User: The target is a plasmid stabilization protein from Nocardiopsis.

Target sequence: MKRSITLDPRVREQLRALTPLVRVRAGDALLELAAADDPDELAIGHPEYPDDPYIRQLRGLGFVMTVLFYDHRVVALTVHTDG

Starting nanobody, numbered sequentially: QVQLQESGGGLVQPGGSLRLSCAASGDISNIFAMGWYRQSPGKQRELVATISSNGRTIHVYSVKGRFTISRENAKNAWYLQMNSLKPEDTGVYYCHALDLLMPDSWGQGTQVTVSS

Predicted starting complex, target first:
């Protein structure tokens, strides 16, 4: 089942700190993750929380994002530059 | 901030069709994605379909092949064509605009009732 996306205000501040190009890439990656039938191809288990079934790391060119991945919702928790 | 106004809801028999419209006003240049959500009584609001600024569409499994989201740039409008309607499609349908930097925008909703 496809999923809704939630961005809380703190993530929006972090997105504002990215360049416009990197911000769009991050948004596109969230849409792809929310639509994915198999999210494991797009977002791996978070290296700091390897046993948590919900916390995942979503990476793209210029960013790394921590998300909570549920059956019906993807919640963006943080986003930072990859570097 | 974007203002959204839905239209096109109504009462329809099973198997019928409706076309929902969402008109956007204000600065739409920063809208990242538009979506249609629905809410049945006693349930959480759920995604039905979304279209990104680059034209990519996503439909949830329960409506795939029956509903189509589309965009008309000249009118700043988005549409949900709903075919083969079923009683379980009954609910309030909301238009939603995702802006990556500003809070989301929601319409006030339009009622769709599928009943004999």
């Amino acid at each position: 089942m496809k999923r809704s996306i939630t961005l809380d205000p703190r993530v929006r501040e972090q997105l504002r700190a990215l360049t416009p190009l990197v911000r769009v890439r991050a948004g596109d990656a969230l849409l792809e993750l929310a639509a994915a039938d198999d999210p494991d191809e797009l977002a791996i288990g978070h290296p700091e929380y390897p046993d948590d079934p919900y916390i995942r790391q979503l990476r793209g060119l210029g960013f790394v994002m921590t998300v909570l991945f549920y059956d019906h919702r993807v919640v963006a928790l943080t986003v930072h530059t990859d570097g | 901030q974007v203002q959204l106004q839905e239209s096109g809801g109504g009462l329809v028999q099973p198997g019928g069709s409706l076309r929902l419209s969402c008109a956007a006003s204000g600065d739409i240049s920063n809208i990242f994605a538009m979506g249609w959500y629905r809410q049945s009584p006693g349930k959480q609001r759920e995604l039905v379909a979304t279209i990104s600024s680059n034209g990519r569409t996503i439909h949830v499994y329960s409506v795939k092949g029956r509903f189509t989201i589309s965009r008309e740039n000249a009118k700043n409008a988005w549409y949900l064509q709903m075919n083969s309607l079923k009683p379980e499609d009954t609910g309030v349908y909301y238009c939603h605009a995702l802006d990556l930097l500003m809070p989301d925008s929601w319409g006030q909703g339009t009622q769709v009732t599928v009943s004999s």

Expert: All structures and binding outcomes discussed here are computed, not measured.

User: What does Ile58Asn do to the nanobody's CDR2?

Expert: Ile58 rests against target Leu31. The change is predicted to be tolerated, without a gain, so the starting design stays. Asn58 only grazes target Ala35, suggesting that the original contact matters little in this pose.

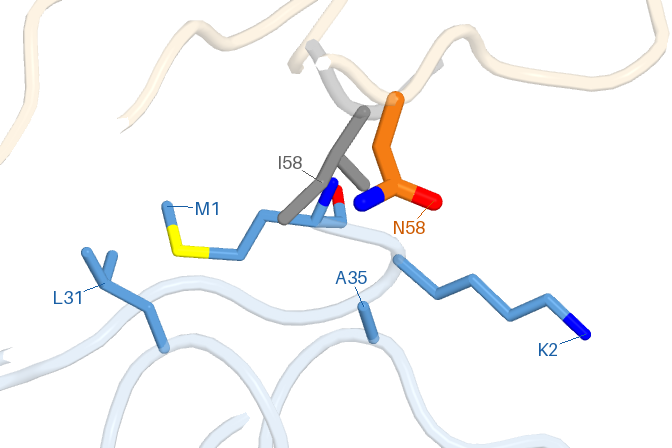
Ile58Asn near target Leu31 and Ala35, with the old side chain gray, the new one orange and target residues blue. Only one of the repeated predictions is pictured each time, with dashes for its possible hydrogen bonds; the text goes by what most predictions agree on, which may be fewer bonds.

User: What about Leu101Ile/Met102Leu/Pro103Thr in CDR3?

Expert: Leu101 contacts target Leu15, Arg16 and Arg23. Met102 makes a backbone hydrogen bond to target Arg12, which Pro103 brushes. This is a predicted loss and is dropped. No reliable pose emerges, and no single change can be blamed.

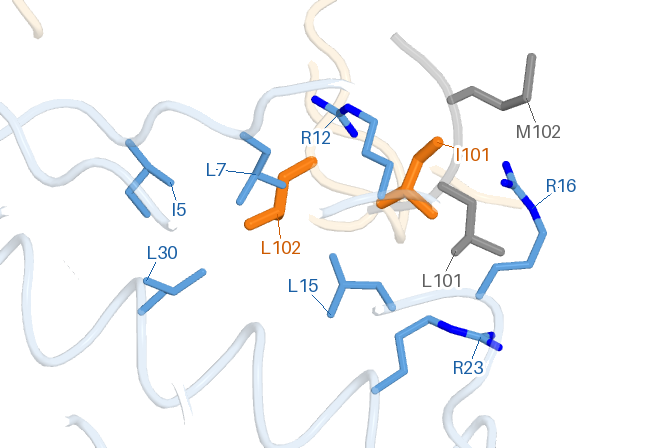
Leu101Ile/Met102Leu overlaid on the earlier pose, near target Arg12, Leu15 and Arg16.

User: And Leu100Gln?

Expert: Leu100 lies against target Leu15, Arg23 and Gly27, with a backbone hydrogen bond to Arg12. Glutamine is predicted to be damaging. Its placement is uncertain, but a polar amide probably suits this nonpolar contact poorly.

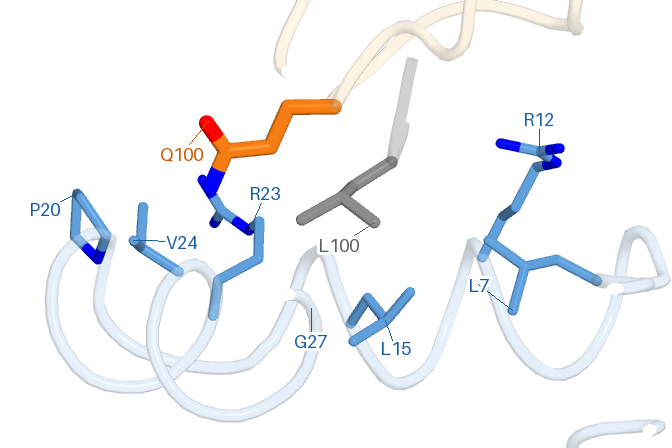
Leu100Gln overlaid on the earlier pose, near target Leu15, Arg23 and Gly27.

User: How does Leu100Phe fare at the same spot?

Expert: It is a predicted loss against the start, with no dependable pose. Phenylalanine is hydrophobic, so the trouble may be its rigid, bulky ring.

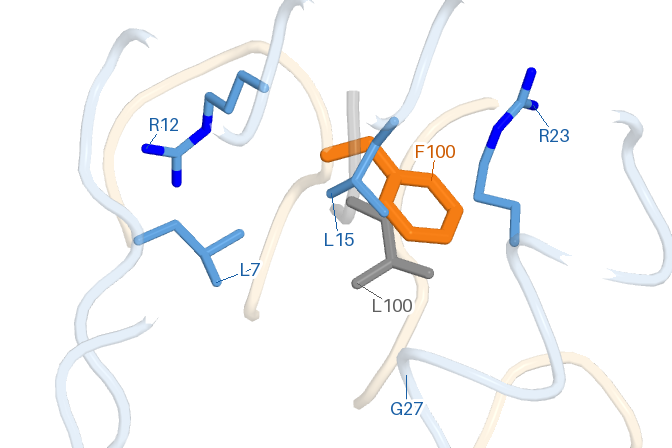
Leu100Phe near target Leu15, Arg23 and Gly27.

User: What happens with Phe32Leu/Asn54Lys/Leu100Val?

Expert: Besides Leu100, this alters Phe32 in CDR1, which covers target Val24, Gly27, Asp28 and Leu31, and Asn54 in CDR2, which skims target Asp28. The combination is predicted to be damaging. The pose is unresolved, though smaller side chains at 32 and 100 could leave gaps.

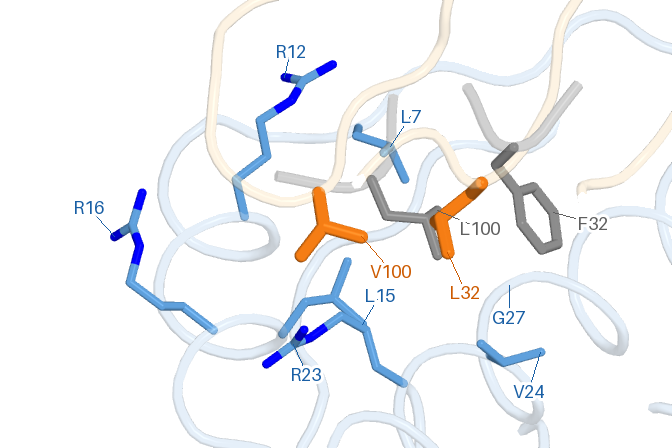
Phe32Leu/Leu100Val near target Leu15, Val24 and Gly27.

User: And Leu100Asn?

Expert: Replacing the leucine beside target Leu15 gives another predicted loss. There is no trustworthy pose, but as with glutamine, polarity is a plausible cause.

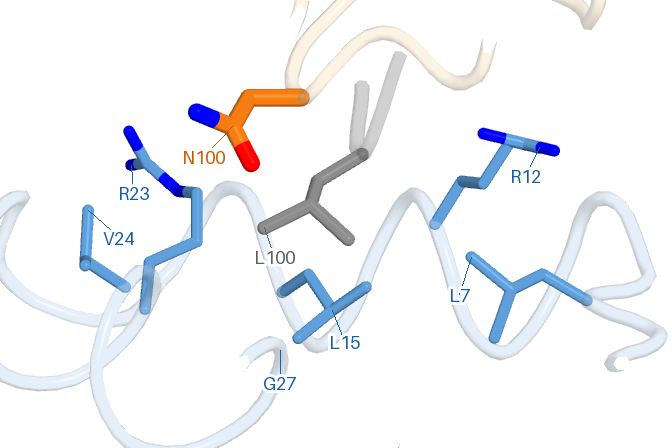
Leu100Asn overlaid on the earlier pose, near target Leu15 and Arg23.

User: What about Ser52Leu/Asn54Ser/Leu101Ile?

Expert: Ser52 and Asn54 in CDR2 lightly touch target Leu31 and Asp28, respectively, while Leu101 sits against target Leu15, Arg16 and Arg23. These changes are predicted to be damaging, leaving the pose uncertain. Both designs containing Leu101Ile lose ground, which casts suspicion on it without isolating it.

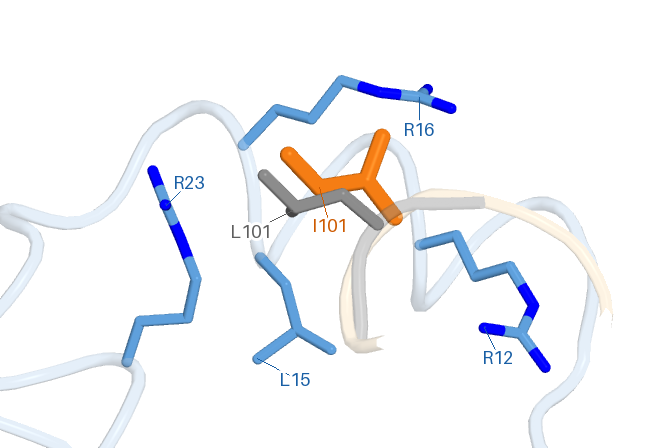
Leu101Ile near target Leu15, Arg16 and Arg23.

User: How does Ala33Pro/Leu98Ile/Met102Ser compare?

Expert: Ala33 in CDR1 grazes target Leu31, Leu98 in CDR3 grazes target Leu7 and Arg12, and Met102 has its backbone bond to that arginine. The result is a predicted loss, so the start remains the best design so far. Proline might distort CDR1, but there are no reliable contacts to judge by.

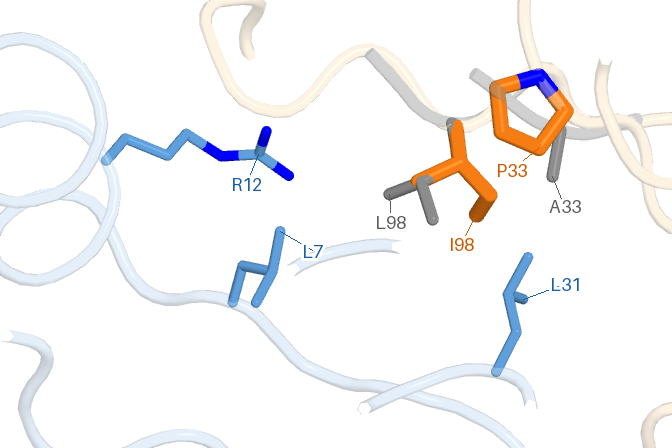
Ala33Pro/Leu98Ile overlaid on the earlier pose, near target Leu7, Arg12 and Leu31.

User: And Ser52Tyr/Met102Glu?

Expert: Ser52 scarcely reaches target Leu31, and Met102 offers a backbone bond to target Arg12. The pair is predicted to be advantageous and is carried forward. Tyr52 nestles against target Met1, Ile5 and Leu31 and hydrogen-bonds to the Ile5 backbone. Glu102 keeps the backbone bond and adds a salt bridge to target Arg16. Either change could drive the gain.

The pose also shifts. Binder Phe32, Asn54 and Arg56 gain contact with target Ile5, Leu31 and Met1, respectively, while some contacts disappear, including that of framework Tyr37 with target Ser4.

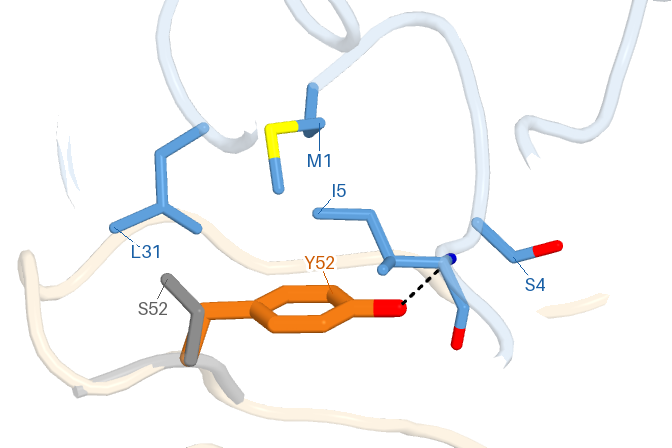
Ser52Tyr near target Met1, Ile5 and Leu31, with the old binder overlaid on the new pose.

User: What does Asn54Met/Leu101Trp do from there?

Expert: Asn54 now leans on target Leu31, and Leu101 still meets target Leu15, Arg16 and Arg23. This is a large predicted loss, with no credible pose. Tryptophan may be too big for the leucine's space, although Met54 could also contribute.

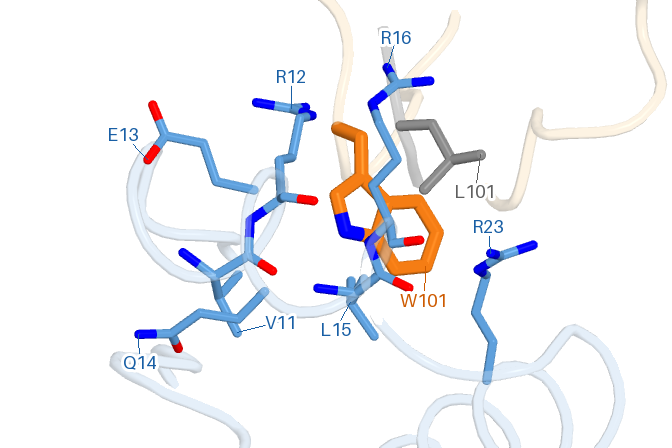
Leu101Trp overlaid on the earlier pose, near target Leu15, Arg16 and Arg23.

User: How about Leu100Asn in this background?

Expert: Leu100 now only brushes target Leu7, Arg12, Leu15 and Arg23. The change is predicted to be severely damaging, and the pose becomes uncertain. Such light contacts don't explain the size of the loss, though the site again seems to disfavor an amide.

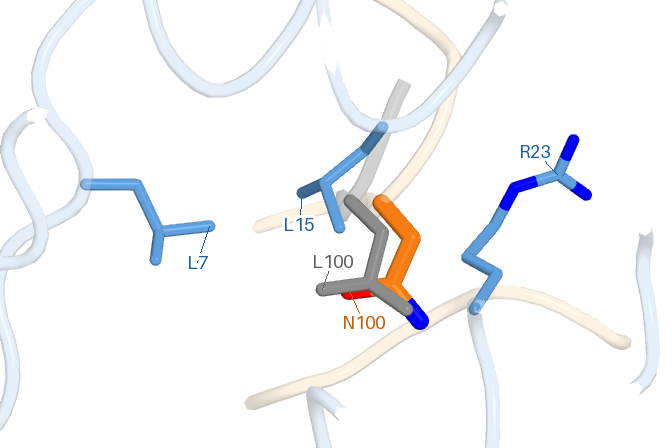
Leu100Asn overlaid on the earlier pose, near target Leu7, Leu15 and Arg23.

User: And Ile58Leu/Leu100Met?

Expert: Ile58 now lies along target Met1, Arg3 and Ser4, and Leu100 has those same light contacts. Together the changes bring a predicted gain, making this the best design so far. Leu58 retains target Met1 and Ser4, while Met100 settles against target Leu15. Flexible, nonpolar methionine may fit more closely, but its effect cannot be separated from that of Leu58.

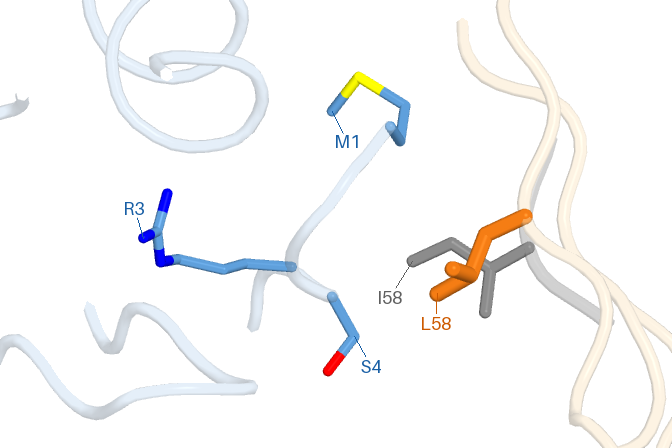
Ile58Leu near target Met1, Arg3 and Ser4.

User: What happens with Ser53Glu/Leu98Phe?

Expert: Ser53 in CDR2 skims target Leu31, and Leu98 presses on target Leu7. The design is a large predicted loss. Glu53 lands near target Asp28, where the negative charges probably repel. Phe98 contacts target Ile5 and Leu7, but binder Tyr52 loses its packing against Ile5, so the rings may compete for space.

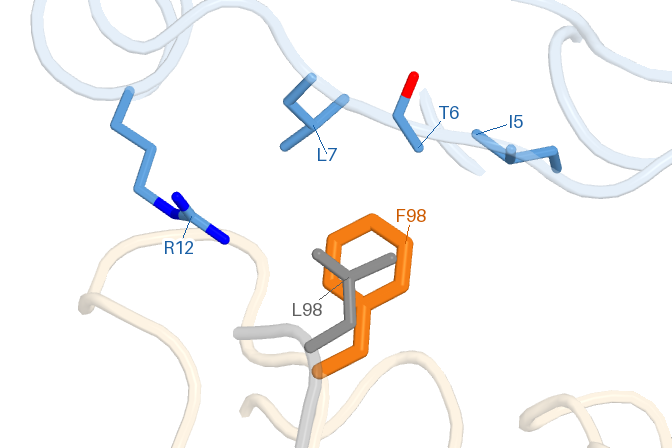
Leu98Phe near target Ile5 and Leu7.

User: What about Arg56Trp in CDR2?

Expert: Arg56 rests on target Met1. Tryptophan is predicted to be advantageous and is kept. It holds that contact and adds target Leu31, Glu32 and Ala35. Its broad ring probably helps by bridging the target's N-terminus and helix.

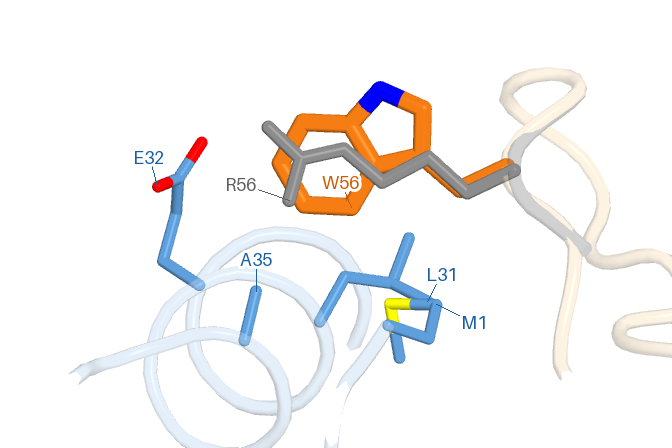
Arg56Trp near target Met1, Leu31, Glu32 and Ala35.

User: And Tyr52Leu/Leu58Ile?

Expert: Tyr52 touches target Met1, Ile5 and Leu31 and bonds to the Ile5 backbone, while Leu58 meets target Met1 and Ser4. The pair is predicted to be strongly damaging, with no settled pose. Losing tyrosine's ring and hydroxyl is the likelier cause, since Ile58 is compatible with this binding arrangement in an earlier design.

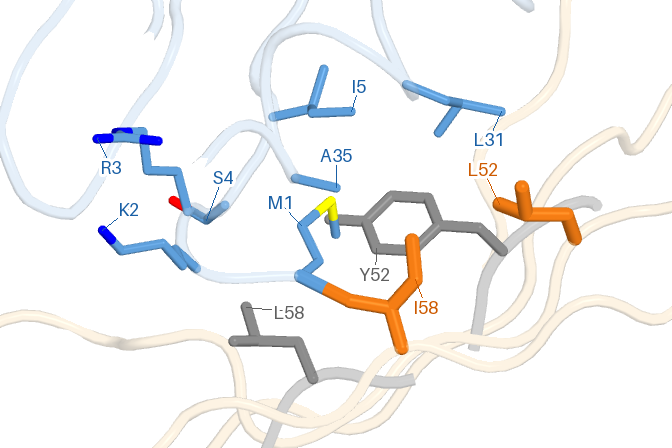
Tyr52Leu/Leu58Ile near target Met1, Ser4, Ile5 and Leu31.

User: How does Asn30Ser/Ser53Thr fare?

Expert: Asn30 in CDR1 just reaches target Arg23, and Ser53 grazes target Leu31. The changes are predicted to be tolerated but bring no gain and are not adopted. Ser30 has no persistent contact and Thr53 still grazes the leucine, so both appear peripheral.

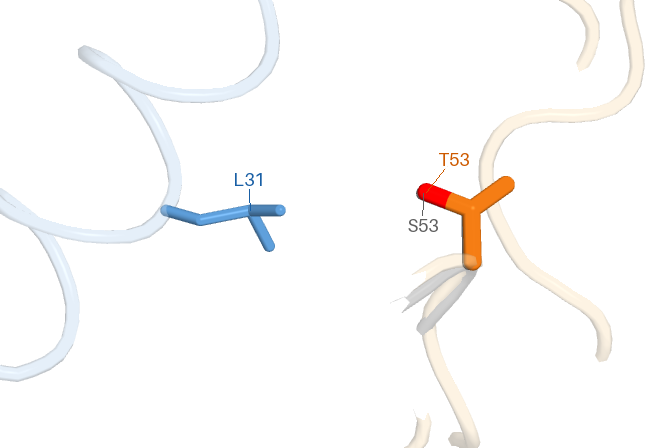
Ser53Thr near target Leu31.

User: What about Met34Val/Ser53Thr/Leu98Ile?

Expert: Met34 in CDR1 has no lasting target contact, Ser53 skims target Leu31, and Leu98 sits against target Leu7. This is a predicted gain, and all three changes are kept. The new residues show essentially the same contacts, which leaves the gain unexplained. A subtle adjustment of loop shape is possible.

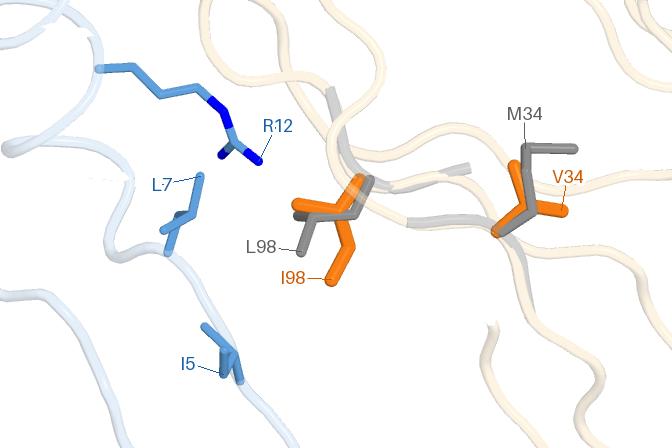
Met34Val/Leu98Ile with target Ile5, Leu7 and Arg12.

User: And Tyr52Phe/Leu58Phe?

Expert: Tyr52 has its ring contacts and its bond to the target's Ile5 backbone, and Leu58 touches target Met1 and Ser4. The outcome is a large predicted loss. Phe52 keeps the ring contacts and adds target Ser4 but cannot make the hydrogen bond. Phe58 leaves target Met1 and lies along Lys2, Arg3 and Ser4. The missing hydroxyl, the extra bulk at 58, or both may be responsible.

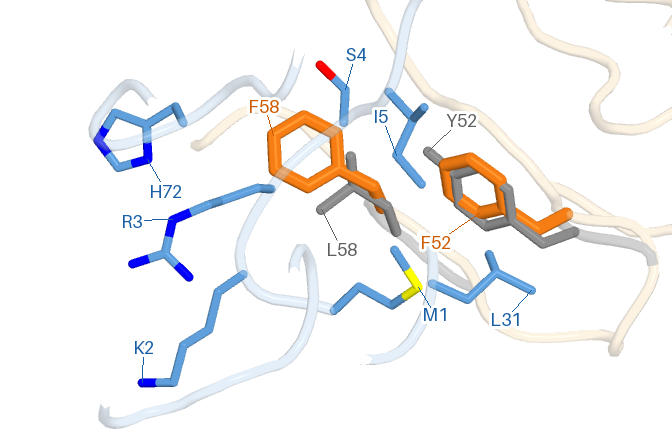
Tyr52Phe/Leu58Phe near target Met1, Lys2, Arg3, Ser4 and Ile5.

User: Which design is best overall?

Expert: The one carrying Met34Val/Ser52Tyr/Ser53Thr/Arg56Trp/Ile58Leu/Leu98Ile/Leu100Met/Met102Glu. It is a large predicted gain over the start, with a confidently modelled interface.

Final sequence: QVQLQESGGGLVQPGGSLRLSCAASGDISNIFAVGWYRQSPGKQRELVATIYTNGWTLHVYSVKGRFTISRENAKNAWYLQMNSLKPEDTGVYYCHAIDMLEPDSWGQGTQVTVSS

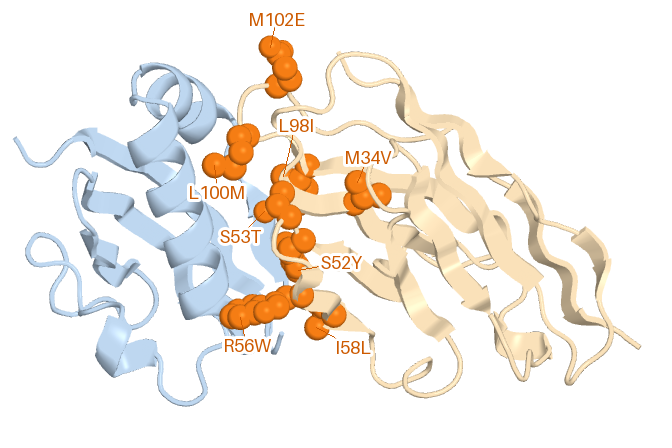
The final complex, with the target pale blue, the binder pale orange and side chains that differ from the start as orange spheres.

User: What does this target want from a binder?

Expert: The predictions favor covering two patches. Around target Met1, Ile5 and Leu31, they favor aromatic binder residues: Phe32, Trp56 and Tyr52, which also hydrogen-bonds to the Ile5 backbone. Binder Asn54 and Leu58 add packing, and the Thr57 backbone pairs with that of target Met1.

Around target Leu7, Leu15 and Arg23, they favor nonpolar, nonaromatic side chains in CDR3: Ile98, Met100 and Leu101. Acidic binder residues Glu102 and Asp104 form salt bridges with target Arg16 and Arg12, respectively, supported by backbone bonds from binder positions 99, 101 and 102.

The clearest things to avoid are amides or phenylalanine at binder position 100. Less certainly, because these changes come in combinations, the predictions disfavor replacing Tyr52, putting large rings at 58, 98 or 101, and placing a negative charge at 53 beside target Asp28.